Nanobody mutations against an ArsR family regulator

The target was an ArsR family transcriptional regulator from Litoreibacter.

Target sequence: MKTFDDSTLTLVQAASAYAALGSEQRLSLLRTLTRAGDKGMNIGALGEATGLSGANLTHHLKILAHAGLIKQTRQGRSTICAMADYATFKRLNDFLLAECCADLEGHEHG

Starting nanobody, numbered sequentially along the chain: QVQLVETGGGLVQPGGSLRLSCTASGFDFEDHMMNWVRQAPGKGLEWLSGINPILTNTYYADSVKGRFTISRDNAKNTLYLQMNSLQPDDTAVYFCAKGNPAKDIEIGDLDGMDYWGQGTQVTVSS

Backbone model:
Amino acid sequence: MKTFDDSTLTLVQAASAYAALGSEQRLSLLRTLTRAGDKGMNIGALGEATGLSGANLTHHLKILAHAGLIKQTRQGRSTICAMADYATFKRLNDFLLAECCADLEGHEHG
Amino acid sequence: QVQLVETGGGLVQPGGSLRLSCTASGFDFEDHMMNWVRQAPGKGLEWLSGINPILTNTYYADSVKGRFTISRDNAKNTLYLQMNSLQPDDTAVYFCAKGNPAKDIEIGDLDGMDYWGQGTQVTVSS
Repeated sequence: MKTFDDSTLTLVQAASAYAALGSEQRLSLLRTLTRAGDKGMNIGALGEATGLSGANLTHHLKILAHAGLIKQTRQGRSTICAMADYATFKRLNDFLLAECCADLEGHEHG
Repeated sequence: QVQLVETGGGLVQPGGSLRLSCTASGFDFEDHMMNWVRQAPGKGLEWLSGINPILTNTYYADSVKGRFTISRDNAKNTLYLQMNSLQPDDTAVYFCAKGNPAKDIEIGDLDGMDYWGQGTQVTVSS
């Protein structure tokens, strides 16, 4: 018996999303965006805060955006980066913890 | 060779619903941002909705938010658009469009789309 509706993420989806997180540079970008909050940051400011620049910065941002871990929108001439909403990260966390909760269900008299 | 084929268009009365499908081939569908765009008679292209490949986060233009729902089935290489509460000004040709990984930097940027389907006609009329 499933303890929750885990059909939200497939194994392939989860593996790909966690691979996108598995980089010092991408984690640094995400933590910086966490501090920026819902307003996000333009790419230049994000590069300055993390020490990343140019094609390397853009490469990492594309990996995060492709995975759905950040949202990029245009504001005037700037591209604004913001973290995906909390529910996105909760889906990833819930995927890892699914099997843990399954073991806690059997308390009925044998 | 990349192909996108839209189906599900037709004639519907105001307030009605339609579900559009877009079947993709010739590329790894699961790895690409996918979009719906429409063109009303005599008008330009209007981006409506997009969906990420991996975590499938969804994005909507204000004009359709709350009425339209984008989804994808990566196992079937198919993109969907559920359209509810249709009104006459939703009359348009509806296109499925593939994001270009080299250029699709921002949500809703038409220049970031490299392949388009032929379109399916949706007509909302009494």

All structures and changes in binding described here came from computer predictions, not laboratory measurements.

Round 1. The starting nanobody served as the parent sequence, the best design so far, and received I54→V in CDR2. I54 lay against the target's Q13, S16, A17 and A67, with a hydrogen bond from its backbone to Q13. Predicted binding stayed about the same, and the mutation was not kept. Valine preserved the hydrogen bond and traded side-chain contact with Q13 for contact with the target's H66, suggesting that a slightly smaller branched residue could serve equally well here.

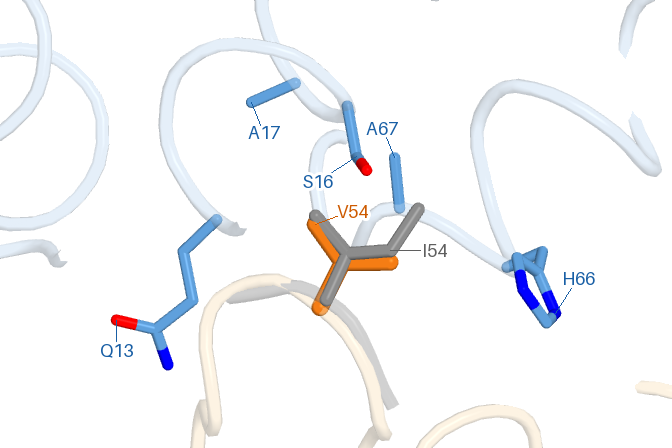
The I54→V site, with the old side chain in gray, the new one in orange and target residues Q13, S16, A17, H66 and A67 in blue. Only one of the repeated predictions is pictured each time, with dashes for its possible hydrogen bonds; some don't hold up in repeat predictions, and the text doesn't count them.

Round 2. D31→T changed a CDR1 residue whose backbone formed a hydrogen bond to the target's H66. The mutation was predicted to leave binding essentially unchanged, so the parent sequence stood. T31 had no stable contact with the target, while the binder's I105 gained one with target Q72. Either the bond to H66 contributed little or the new contact offset its loss.

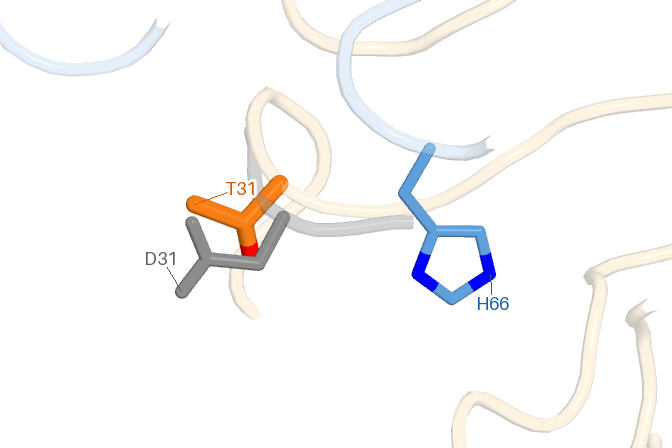
D31→T beside the target's H66.

Round 3. D31→W was paired with A102→S in CDR3. The aspartate had its backbone bond to the target's H66, and the alanine only grazed target K62. Together the mutations were predicted to diminish binding, and both were dropped. The variant could not be placed reliably on the target. The bulk of tryptophan may have been hard to accommodate, but neither mutation was tested alone.

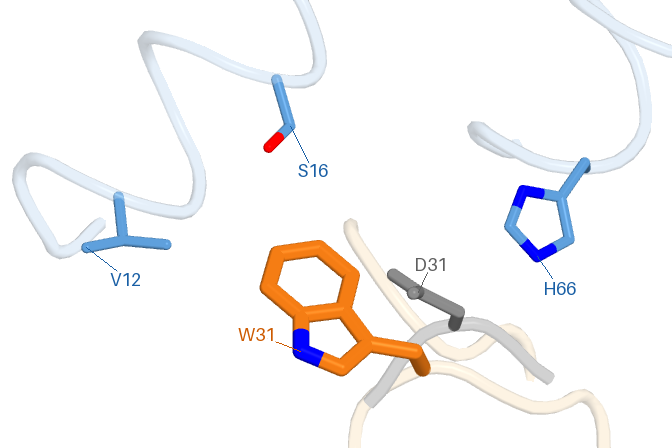
D31→W with target residues V12, S16 and H66.

Round 4. L55→S altered a CDR2 leucine that nestled among the target's L9, A17, A67, L69, T88 and L92, while its backbone hydrogen-bonded to R91 and to the backbone of A67. Serine was predicted to diminish binding, and leucine stayed. No dependable model of the complex emerged. A small polar side chain probably could not fill this largely hydrophobic pocket or shield it from water.

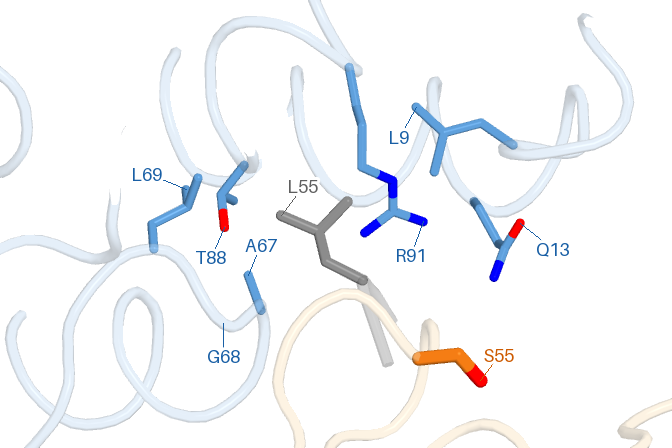
L55→S, laid onto the parent sequence's pose, among target residues L9, Q13, A67, G68, L69, T88 and R91.

Round 5. Y59→A removed a CDR2 aromatic ring that rested on the target's K71. The prediction was for diminished binding, so tyrosine was retained. The variant's position on the target was uncertain. Lysine has a long hydrocarbon stem on which a ring can lie, and alanine was probably too short to reach it.

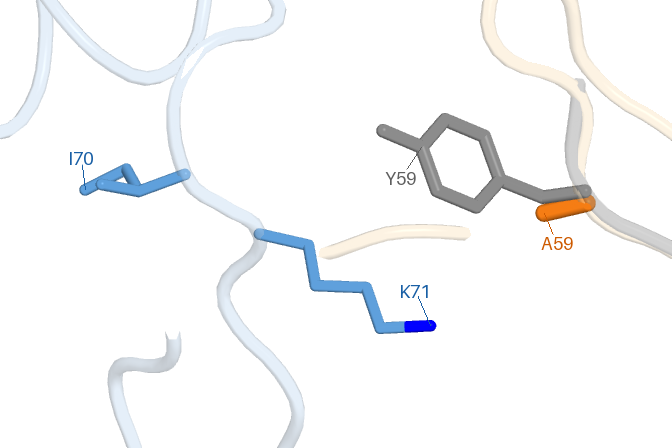
Y59→A next to the target's I70 and K71.

Round 6. N52→V replaced a CDR2 asparagine that hydrogen-bonded to the backbone of the target's A65 and touched G68. It made little difference to predicted binding and was not carried forward. Valine only brushed target A65, H66 and G68, while the binder's N57 picked up contact with G68. The asparagine's hydrogen bond therefore seemed dispensable in this setting.

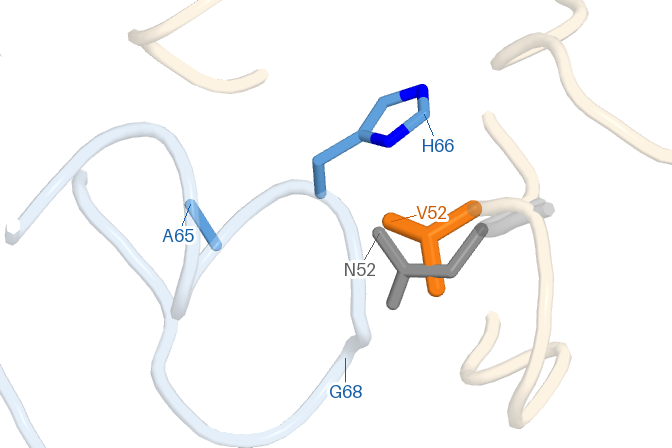
N52→V with target residues A65, H66 and G68.

Round 7. In CDR3, E106→I replaced a glutamate that formed a salt bridge with the target's R74. This was predicted to boost binding greatly, and the variant became the parent sequence. I106 settled against target Q72, T73, R74 and T79. Its neighbours gained contacts too, I105 with the target's A65 and H66, and I107 with T73. Although these target strand residues are polar, their side chains contain carbon surfaces, and covering those was probably worth more than a salt bridge competing with water.

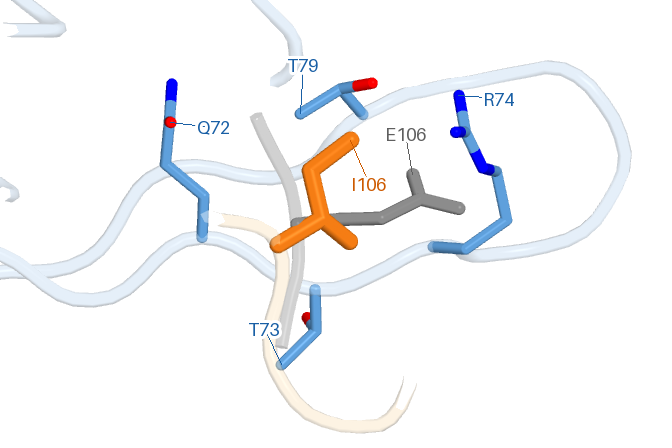
E106→I with the target's Q72, T73, R74 and T79.

Round 8. K103→Y and I107→P were made together in CDR3. K103 had only marginal contact with the target's K62, whereas I107 leaned on target T73 and shared a backbone-to-backbone hydrogen bond with Q72. The pair was predicted to diminish binding sharply and was discarded. No trustworthy bound arrangement was found. Proline lacks an amide hydrogen and restricts the backbone, so it may have disrupted pairing with the target strand, though a contribution from the tyrosine could not be excluded.

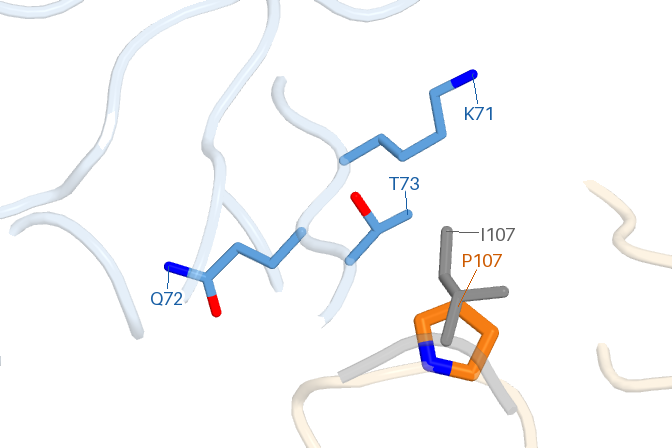
I107→P alongside target residues K71, Q72 and T73.

Round 9. A102→D put a negative charge at a CDR3 position that lightly touched the target's K62. Binding was predicted to hold about level, and alanine remained. Aspartate likewise only skimmed K62 and formed no salt bridge. Simply placing an opposite charge near the lysine was apparently not enough.

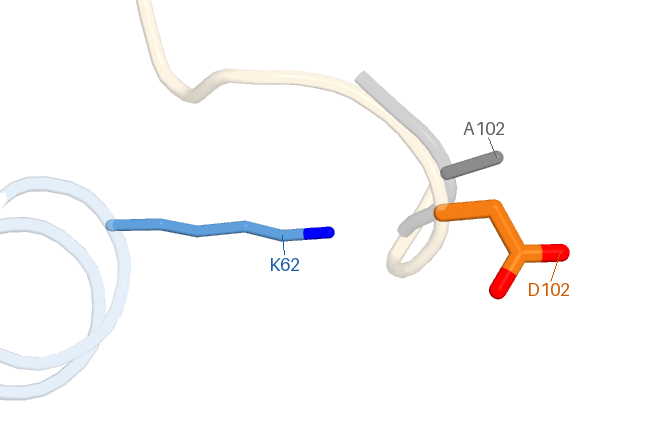
A102→D near the target's K62.

Round 10. P101→A and I106→L were combined in CDR3. The backbone of P101 hydrogen-bonded to the target's K62, and I106 covered target Q72, T73, R74 and T79. This combination was predicted to diminish binding, so neither mutation was adopted. A101 kept the backbone bond, but L106 lost T79. The binder's D109 also lost a salt bridge with target R74, while I105 gained contact with K62. A poorer fit around R74 was a plausible cause, although this round could not separate the mutations.

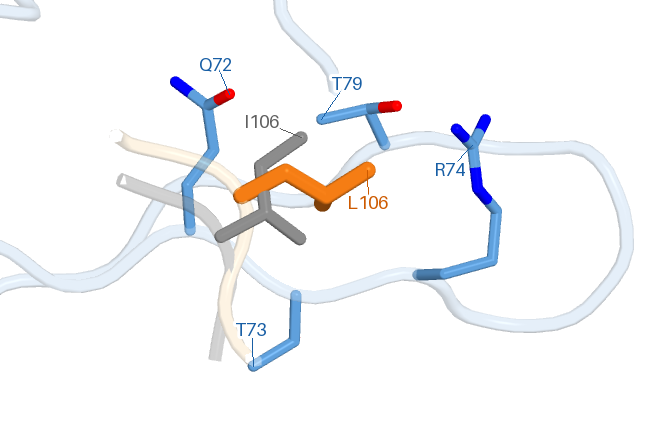
I106→L with target residues Q72, T73, R74 and T79.

Round 11. I106→F set an aromatic ring where isoleucine met the target's Q72, T73, R74 and T79. Phenylalanine was predicted to diminish binding, leaving the parent sequence as it was. The ring reached Q72, R74 and T79 but no longer T73. Shape appeared to matter here more than hydrophobic bulk.

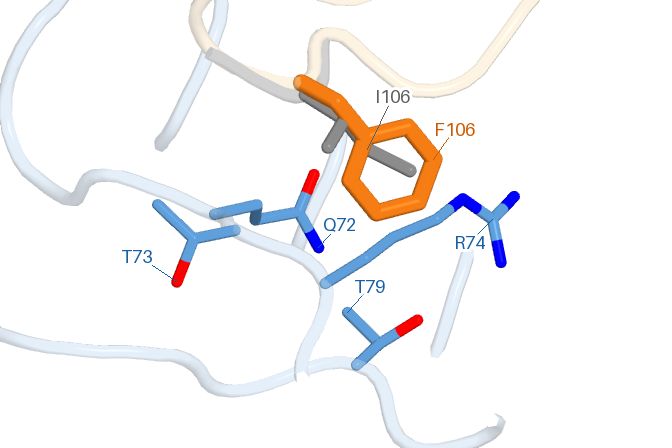
I106→F beside the target's Q72, T73, R74 and T79.

Round 12. P101→E changed the CDR3 proline whose backbone bonded to the target's K62. The mutation was predicted to boost binding, and it joined I106 in the parent sequence. E101 made the same backbone bond, and the binder's N57 lost its hydrogen bond to the backbone of target G68, so the contacts did not explain the gain. Longer-range attraction to K62 or a less constrained loop might have contributed.

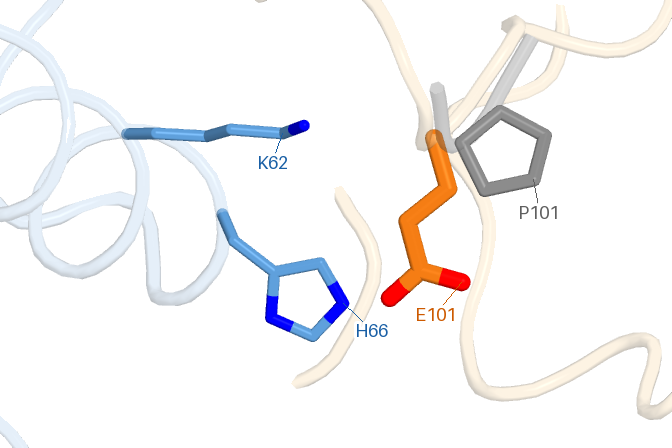
P101→E with target residues K62 and H66.

Round 13. D109→I exchanged a CDR3 aspartate, salt-bridged to the target's R74, for a hydrophobic residue. Predicted binding diminished, and aspartate was kept. I109 still lay against R74 but could not pair with its charge. In CDR2, N57 regained its bond to target G68, while L55 lost its backbone bond to target A67. Unlike position 106, where isoleucine reached a broader patch, this position seemed to offer too little packing to repay the lost salt bridge.

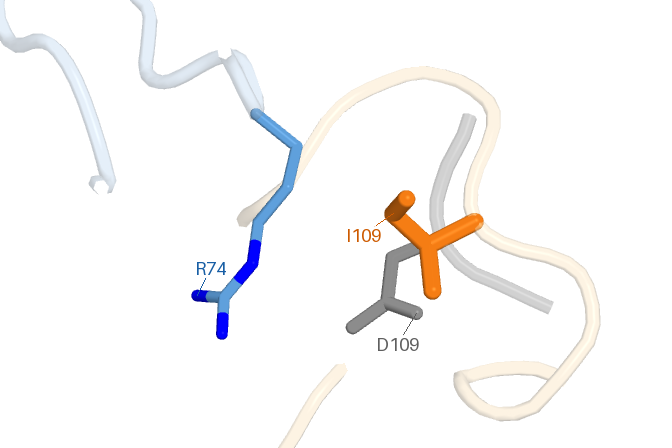
D109→I next to the target's R74.

Round 14. D31→L came with L55→V. D31 bonded through its backbone to the target's H66. In this parent sequence, L55 contacted target L9, A17, A67 and L69 and made backbone bonds to A67 and R91. The two mutations were predicted to diminish binding markedly and were set aside. L31 preserved the bond to H66. V55 kept the bond to R91 but packed only against target T88, and the binder's N57 gained hydrogen bonds to G68 and R91. Valine's withdrawal from the pocket was the likelier cause, though it was not tested separately.

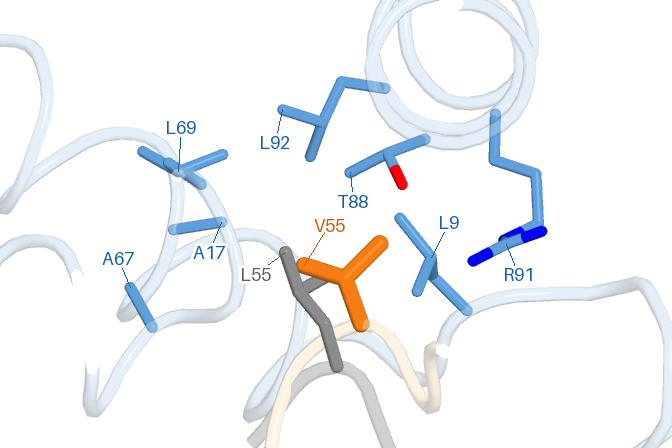
L55→V among target residues L9, A17, A67, L69, T88, R91 and L92.

Round 15. L55→D introduced a carboxylate where leucine sat among the target's L9, A17, A67 and L69. On its own, this mutation was predicted to diminish binding severely, and leucine again stayed. The complex could not be modelled with confidence. Aspartate resembles leucine in outline, but stripping water from its charge to bury it in a nonpolar pocket would probably be costly.

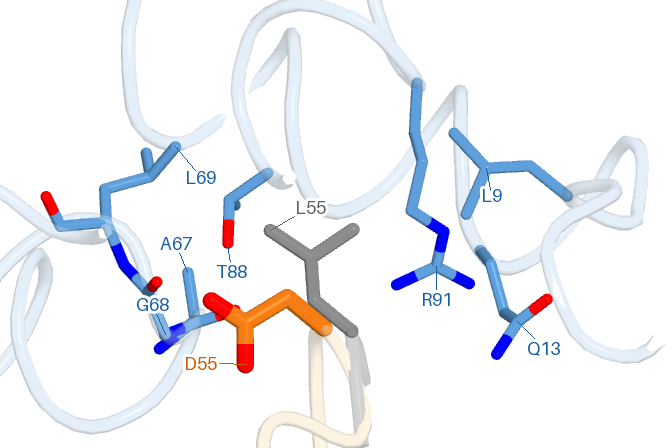
L55→D, superimposed on the parent sequence's pose, with the target's L9, Q13, A67, G68, L69, T88 and R91.

Round 16. I106→L was now made alone, with E101 in place and isoleucine touching the target's Q72, T73, R74 and T79. The swap was predicted to diminish binding and was not retained. Leucine held Q72 and T73 but lost R74 and T79. Elsewhere, binder residues N57, A102 and I107 gained contacts with target G68, K62 and K71 respectively, and L55 lost its backbone bond to A67. Because leucine and isoleucine are isomers, the result pointed to geometry: branching close to the backbone, which phenylalanine also lacks, probably suited this strand surface.

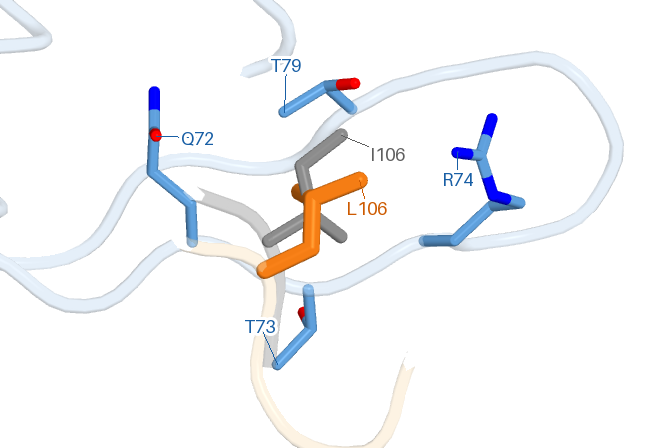
I106→L shown against the target's Q72, T73, R74 and T79.

Round 17. T56→G and N57→P changed adjacent CDR2 residues. T56 made only glancing contact with the target's Q13 and R91, and N57 hydrogen-bonded to target T88. Jointly they were predicted to boost binding, and both entered the parent sequence. G56 scarcely reached R91, while P57 rested on target G68 and T88. Nearby, the binder's N52 gained a hydrogen bond to the backbone of target H66, and L55 regained contact with T88. The binder's P53 left H66 and took over the backbone bond to Q13 from I54. A flexible glycine beside a rigid proline may have reshaped the loop for a closer fit, but neither could be credited alone.

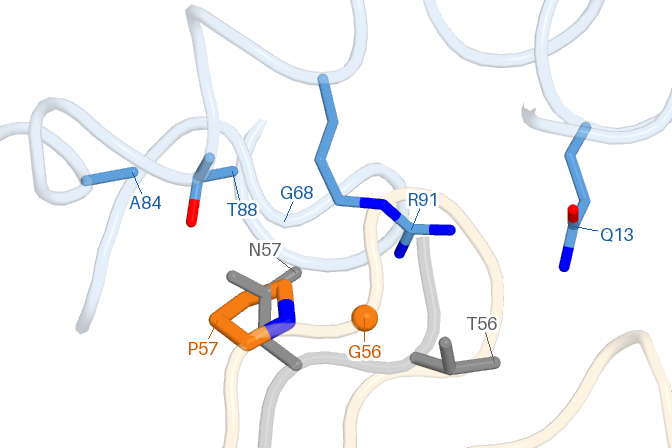
T56→G and N57→P with target residues Q13, G68, A84, T88 and R91.

The best design overall carried T56→G, N57→P, P101→E and E106→I. Together these were predicted to boost binding greatly over the starting nanobody, and the interface was modelled with confidence.

Final sequence: QVQLVETGGGLVQPGGSLRLSCTASGFDFEDHMMNWVRQAPGKGLEWLSGINPILGPTYYADSVKGRFTISRDNAKNTLYLQMNSLQPDDTAVYFCAKGNEAKDIIIGDLDGMDYWGQGTQVTVSS

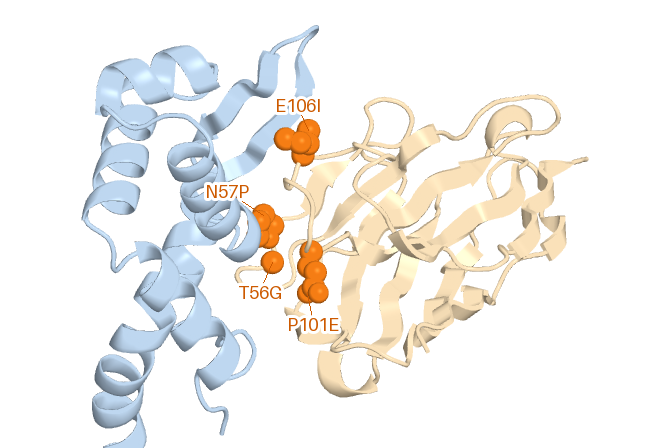
The whole final complex, with the target in pale blue, the binder in pale orange and the side chains that differ from the start as orange spheres.

The predictions favored a binder that held this target mainly through CDR2 and CDR3. In CDR2, they favored leucine at 55 for the hydrophobic pocket around the target's L9, A17, A67 and L69, tyrosine at 59 to lie on target K71, and the glycine and proline pair at 56 and 57. Position 54 accepted either isoleucine or valine, and valine at 52 or threonine at CDR1 position 31 made little difference.

In CDR3, they favored isoleucine at 106 against the target strand from Q72 to R74, flanked by I105 and by an I107 backbone paired with Q72. Aspartate was preferred at 109, near the target's R74, and glutamate at 101, near its K62.

The predictions argued against serine or aspartate at 55, loss of the ring at 59, glutamate, leucine or phenylalanine at 106, and isoleucine in place of the charge at 109. Valine at 55, proline at 107 and tryptophan at 31 also looked risky, although each was seen only alongside another mutation.